# Side-chain replacements in a nanobody against a Mop domain protein

The target is a Mop domain-containing protein from an Actinomycetes bacterium, possibly a single domain of it: MARLAGANVLSGVAARAPNGLTAVLLDDGPTVFAADVASGRTEVVVYPWDVSLAREAPDDSALNHISDEIVSLTPLGNRARVRLRTLTAEITTTSTERLHLRPGDTVVASFKATQVSLLPGG

The starting binder is a nanobody of 120 residues: EVQLVESGGGLVQAGGSLRLSCAASGFTISSKDLTWYRQAPGKEREWVAAILTAGVILYADSVKGRFTISRDNSKNTVYLQMNSLKPEDTAVYYCNVRNPTLASRGGQYWGQGTQVTVSS

Residues are numbered sequentially along each chain, without an antibody numbering scheme. Everything said here about structure and binding comes from computed predictions, not measurements.

The site consists mostly of strands. The nanobody's CDR2 loop and framework Trp47 cover a largely nonpolar patch made of the target's Val13, Ala15, Ala17, Pro18, Leu25 and Phe33. CDR1 reaches the target's Thr31, while CDR3 lies along its Leu26 to Pro30 turn and its His65 to Asp68 strand. Each variant below changes one binder residue and is compared with the parent sequence, the best design up to that point.

## Tyrosine in place of Arg98

This variant is predicted to bind far worse. Arg98, in CDR3, hydrogen bonds to the backbone of the target's Leu26 and Gly29 and rests against Pro30. With tyrosine, no reliable binding arrangement emerges. Arginine can donate hydrogen bonds to several backbone carbonyls at once, which a single tyrosine hydroxyl probably cannot match.

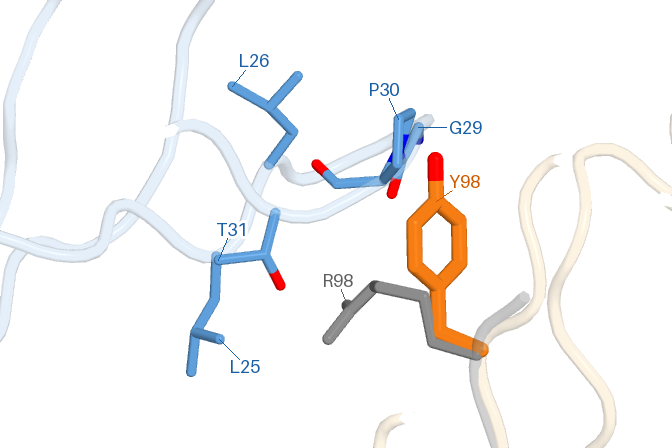
Tyrosine at 98, overlaid on the parent pose near the target's Leu26, Gly29 and Pro30, with the old side chain gray, the new one orange and target residues blue. These views use one predicted model apiece and draw its polar contacts as dashes; the discussion ignores those that don't recur across predictions.

## Tryptophan in place of Pro100

Predicted binding is reduced. Pro100 only grazes the target's Pro30, Thr31 and His65, and the tryptophan variant cannot be placed with confidence. Proline restricts the backbone, so its value may lie in shaping CDR3.

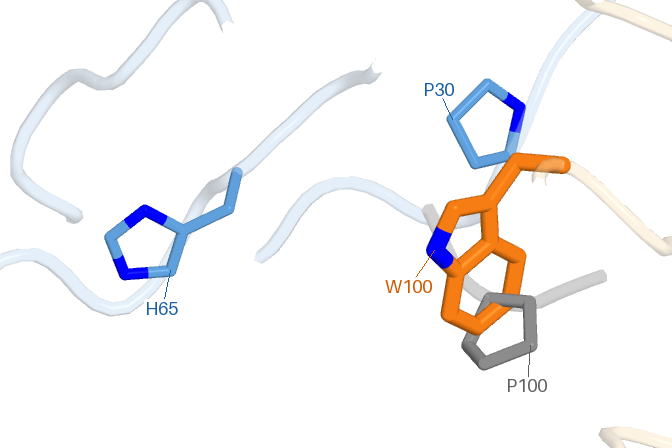
Tryptophan at 100, overlaid on the parent pose near the target's Pro30 and His65.

## Leucine in place of Ser104

Predicted binding is essentially unchanged. Ser104 has no consistent target contact in this parent, and leucine merely brushes the target's Arg85. The added nonpolar surface apparently finds little to cover, and serine stays.

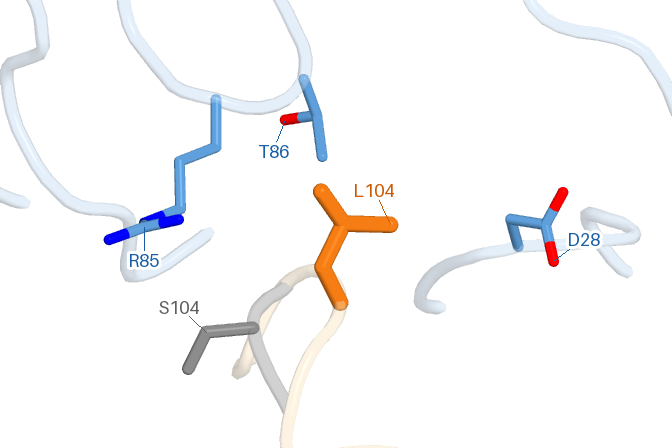
Leucine at 104 with the target's Asp28, Arg85 and Thr86.

## Isoleucine in place of Leu102

This replacement is expected to enhance affinity, and the variant becomes the parent sequence. Leu102 lies against the target's Ser67, whereas isoleucine only skims Ser67 and Pro30, so direct contact does not explain the gain.

Elsewhere, the binder's Leu52, Ala54 and Val56 pick up the target's Leu25, Phe33 and Ala15, respectively, while Trp47 loses Leu25 and Arg98 loses Pro30. Isoleucine branches close to the backbone and favors extended conformations, which may steady CDR3 and adjust how the nanobody sits.

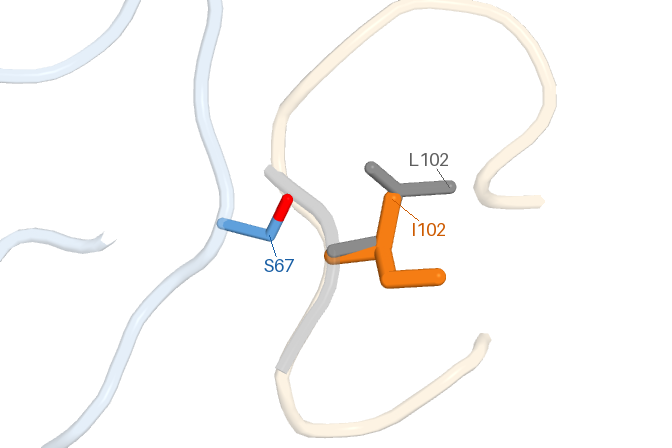
Isoleucine at 102 beside the target's Ser67.

## Tyrosine in place of Thr101

The calculation disfavors this variant. Both residues make a backbone hydrogen bond with the target's Ser67, but the ring adds no firm contact. Meanwhile, the binder's Val56 loses the target's Ala15, and Arg98 loses a hydrogen bond that the current parent makes to the target's Asp27 backbone. Threonine, branched like isoleucine, may better suit this strand-like pairing.

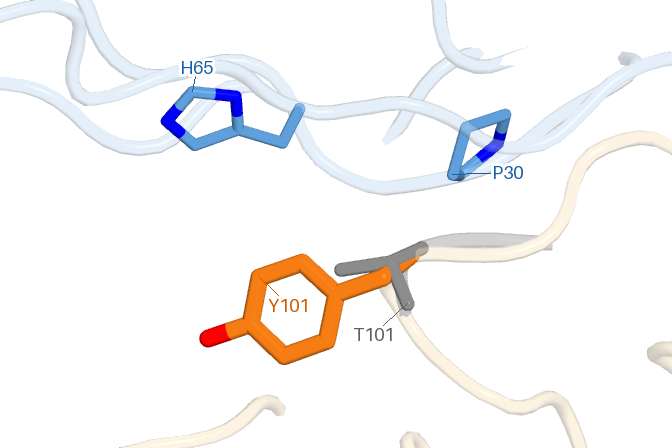
Tyrosine at 101 with the target's Pro30 and His65.

## Lysine in place of Ala103

Predicted binding is sharply reduced. Ala103 nestles among the target's Pro30, Asp68 and Thr86, and its backbone hydrogen bonds with Ser67. Lysine yields no dependable model of the complex. Despite the acidic residue nearby, the space seems too confined for a long, charged side chain.

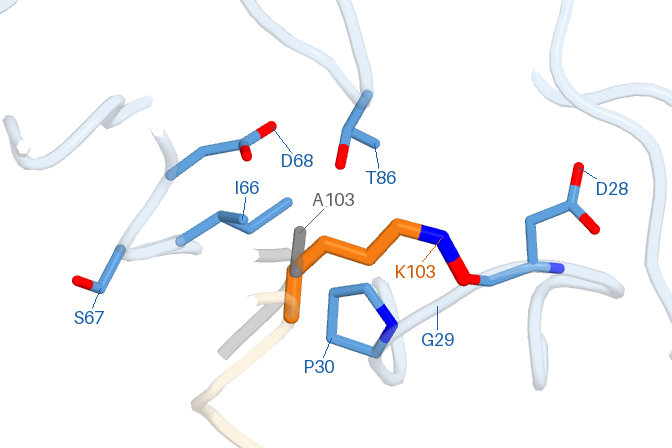
Lysine at 103 among the target's Pro30, Ser67, Asp68 and Thr86.

## Phenylalanine in place of Ala103

This variant is inferior by the score. Phenylalanine keeps alanine's contacts and reaches further, to the target's Leu10, Leu26, Asp28, Gly29, Ile66 and Leu87. The binder's Arg98 also regains Pro30, and Gln108 bonds to the Asp27 backbone.

However, Arg98 loses its own bond to Asp27, and the binder's Ala54 and Val56 lose the target's Phe33 and Ala15. Fitting the ring in may displace the rest of the interface. Like the lysine result, this suggests that position 103 should stay small.

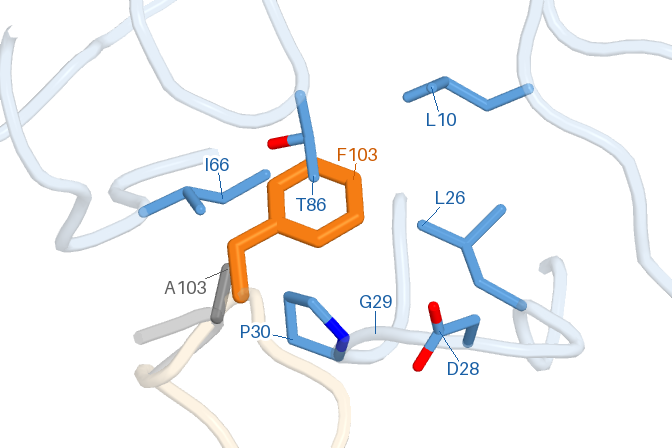
Phenylalanine at 103 among the target's Leu10, Leu26, Pro30, Ile66 and Thr86.

## Arginine in place of Ser104

Arginine is expected to reduce affinity greatly. In the current parent, Ser104 sits against the target's Asp68, but the variant has no credible placement. One possible cause is crowding of positive charge, since the binder's Arg105 is already close to the target's Arg85.

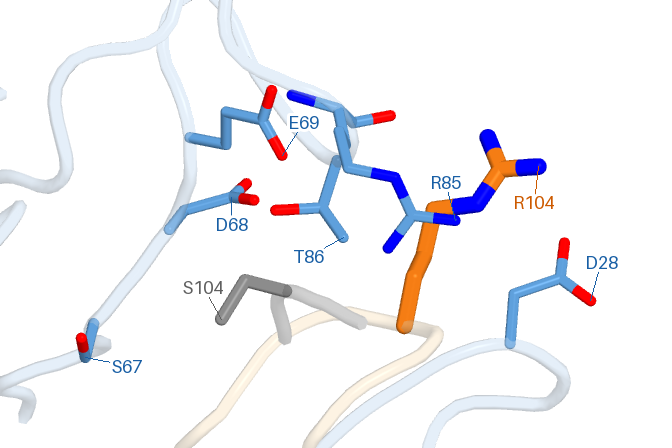
Arginine at 104, overlaid on the parent pose near the target's Asp68, Glu69 and Arg85.

## Asparagine in place of Ser104

The variant is predicted to bind worse. Serine's contact with the target's Asp68 gives way to glancing contacts with Asp68 and Arg85. The binder's Arg105 is no longer near Arg85, but that relief does not rescue the design. Size alone is an unlikely explanation, since leucine is tolerated in the earlier parent.

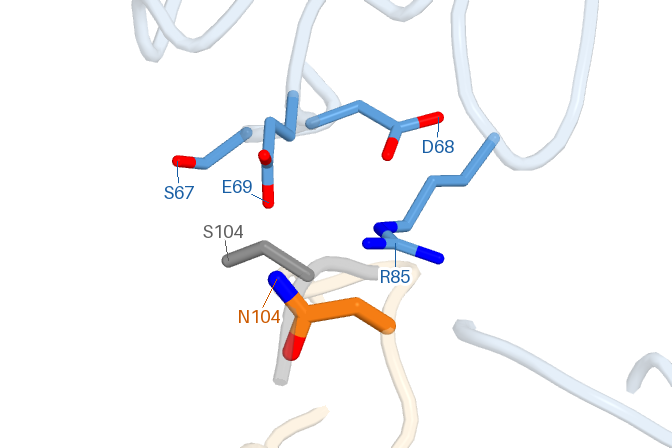
Asparagine at 104 with the target's Ser67, Asp68, Glu69 and Arg85.

## Histidine in place of Gln108

This replacement is strongly disfavored by the calculation. Gln108 hydrogen bonds to the target's Gly29 backbone in the starting design, but only grazes Asp28 in the current parent. Histidine leaves the binding arrangement uncertain, and so light a contact does not account for so large a loss.

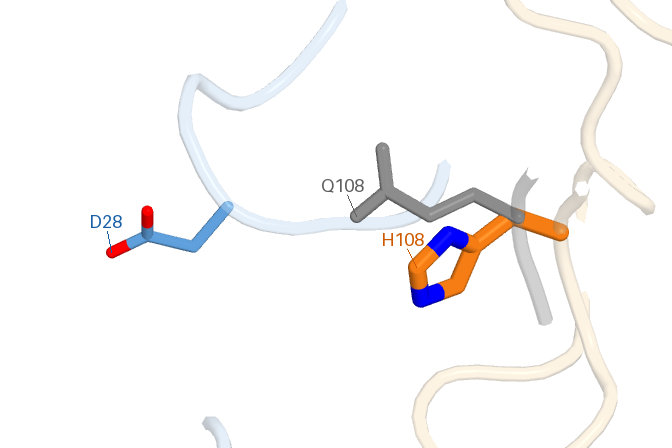
Histidine at 108 near the target's Asp28.

## Isoleucine in place of Gly55

Predicted binding is reduced. Isoleucine turns glycine's marginal contact with the target's Pro18 into real packing, and the binder's Thr53 and Val56 gain the target's Phe33 and Ala23. But Ala54 loses Phe33, and Arg98 loses its bonds to the target's Leu26 and Asp27. The CDR2 turn may need glycine's flexibility for the rest to sit well.

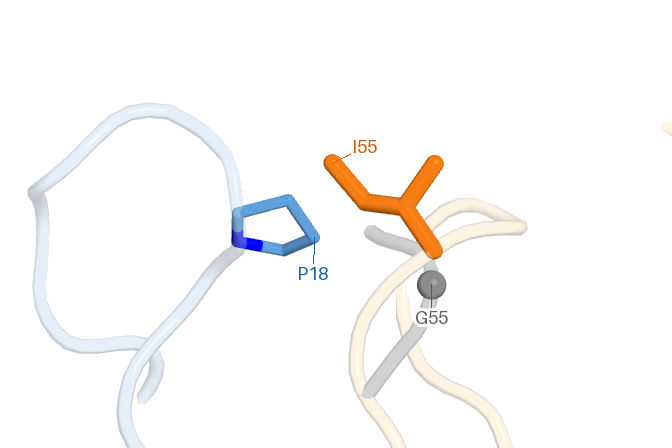
Isoleucine at 55 beside the target's Pro18.

## Isoleucine in place of Asp33

This variant is predicted to bind worse. Asp33, in CDR1, hydrogen bonds to the target's Thr31, and isoleucine trades that bond for packing against Leu25. The binder's Ala54 and Val56 also lose Phe33 and Ala15, and Arg98 loses Asp27. The directional polar bond appears to be worth more than the nonpolar contact.

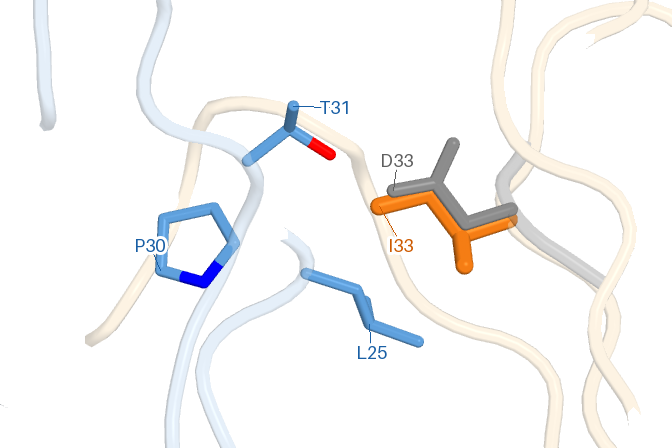
Isoleucine at 33 with the target's Leu25, Pro30 and Thr31.

## Methionine in place of Leu58

Methionine is superior by the score and joins Ile102 in the parent sequence. Leu58, in CDR2, contacts the target's Ala15, whereas methionine spans Val13, Ala15 and Leu25. The binder's Val56 gives up Ala15. A longer, unbranched side chain probably molds itself better to this nonpolar strand surface.

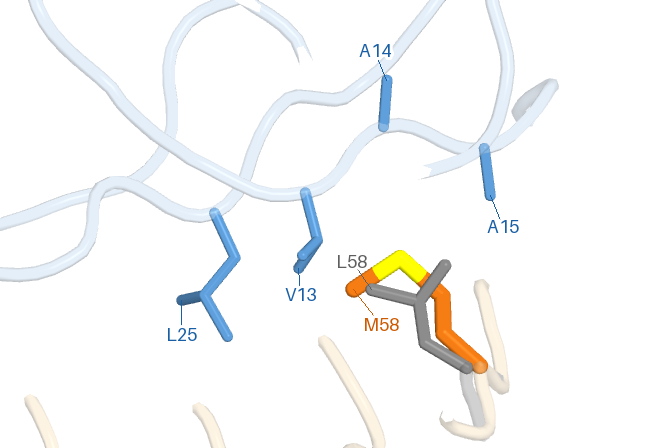
Methionine at 58 with the target's Val13, Ala14, Ala15 and Leu25.

## Isoleucine in place of Pro100

The variant is predicted to bind much worse. In this parent, Pro100 makes a backbone hydrogen bond with the target's Thr31. With isoleucine, the nanobody shifts and position 100 has no lasting target contact. The binder's Trp47 gains Ala15 and Leu25, and Leu52 swaps Leu25 for Phe33, but Ala54 loses Phe33 and Arg98 loses Asp27. As with tryptophan, removing proline's restraint may unsettle CDR3.

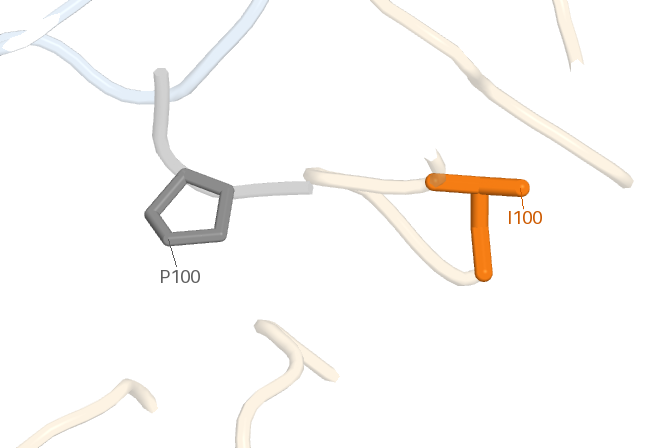
Isoleucine at 100, with the parent overlaid on the new pose and no target residue near enough to draw.

## Serine in place of Ala50

Predicted binding is about the same. Both residues make only slight contact with the target's Leu25, although the binder's Ala103 loses Thr86 in the variant. The hydroxyl finds no hydrogen-bond partner on the target, and alanine stays.

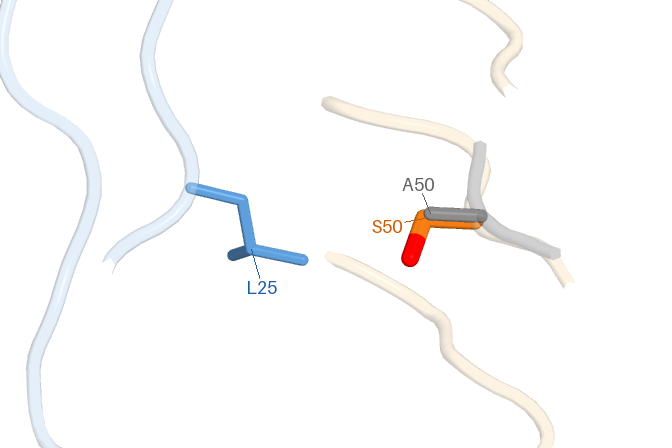
Serine at 50 near the target's Leu25.

## The final design

The best design carries isoleucine in place of Leu102 and methionine in place of Leu58: EVQLVESGGGLVQAGGSLRLSCAASGFTISSKDLTWYRQAPGKEREWVAAILTAGVIMYADSVKGRFTISRDNSKNTVYLQMNSLKPEDTAVYYCNVRNPTIASRGGQYWGQGTQVTVSS

It is predicted to bind far better than the starting nanobody, with moderate confidence in the modelled interface.

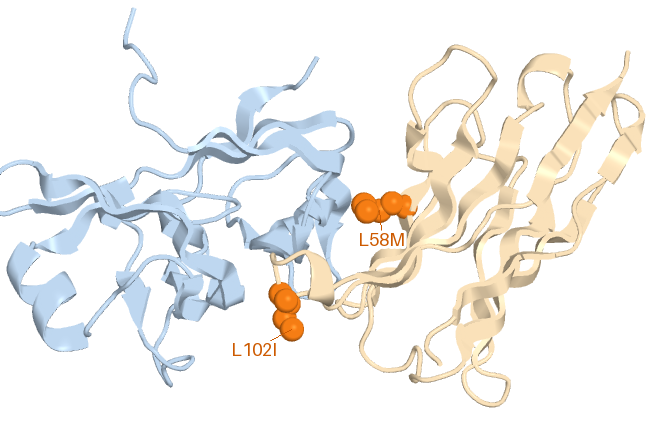
The final complex, with the target pale blue, the binder pale orange and the side chains that differ from the start as orange spheres.

## What this target wants from a binder

The predictions favor nonpolar side chains over the target's Val13, Ala15, Ala17, Leu25 and Phe33. The binder's Trp47, Leu52, Ala54, Val56 and Met58 cover this patch, with flexible methionine preferred to leucine at 58. Beside it, the predictions favor polar anchors: the binder's Asp33 for the target's Thr31, and Arg98 for the backbone of Leu26, Asp27 and Gly29.

The binder's CDR3 bonds backbone to backbone, through Pro100 to the target's Thr31 and through Thr101 and Ala103 to Ser67. The calculations prefer proline at 100, branched threonine and isoleucine at 101 and 102, and small alanine at 103. They also support keeping Gly55, Ser104 and Gln108.

The changes to avoid, by these predictions, are large rings at 100, 101 or 103, positive charge at 103 or 104, and loss of either polar anchor. Extra local contact, as at 55 and 103, can leave predicted binding worse when contacts elsewhere give way.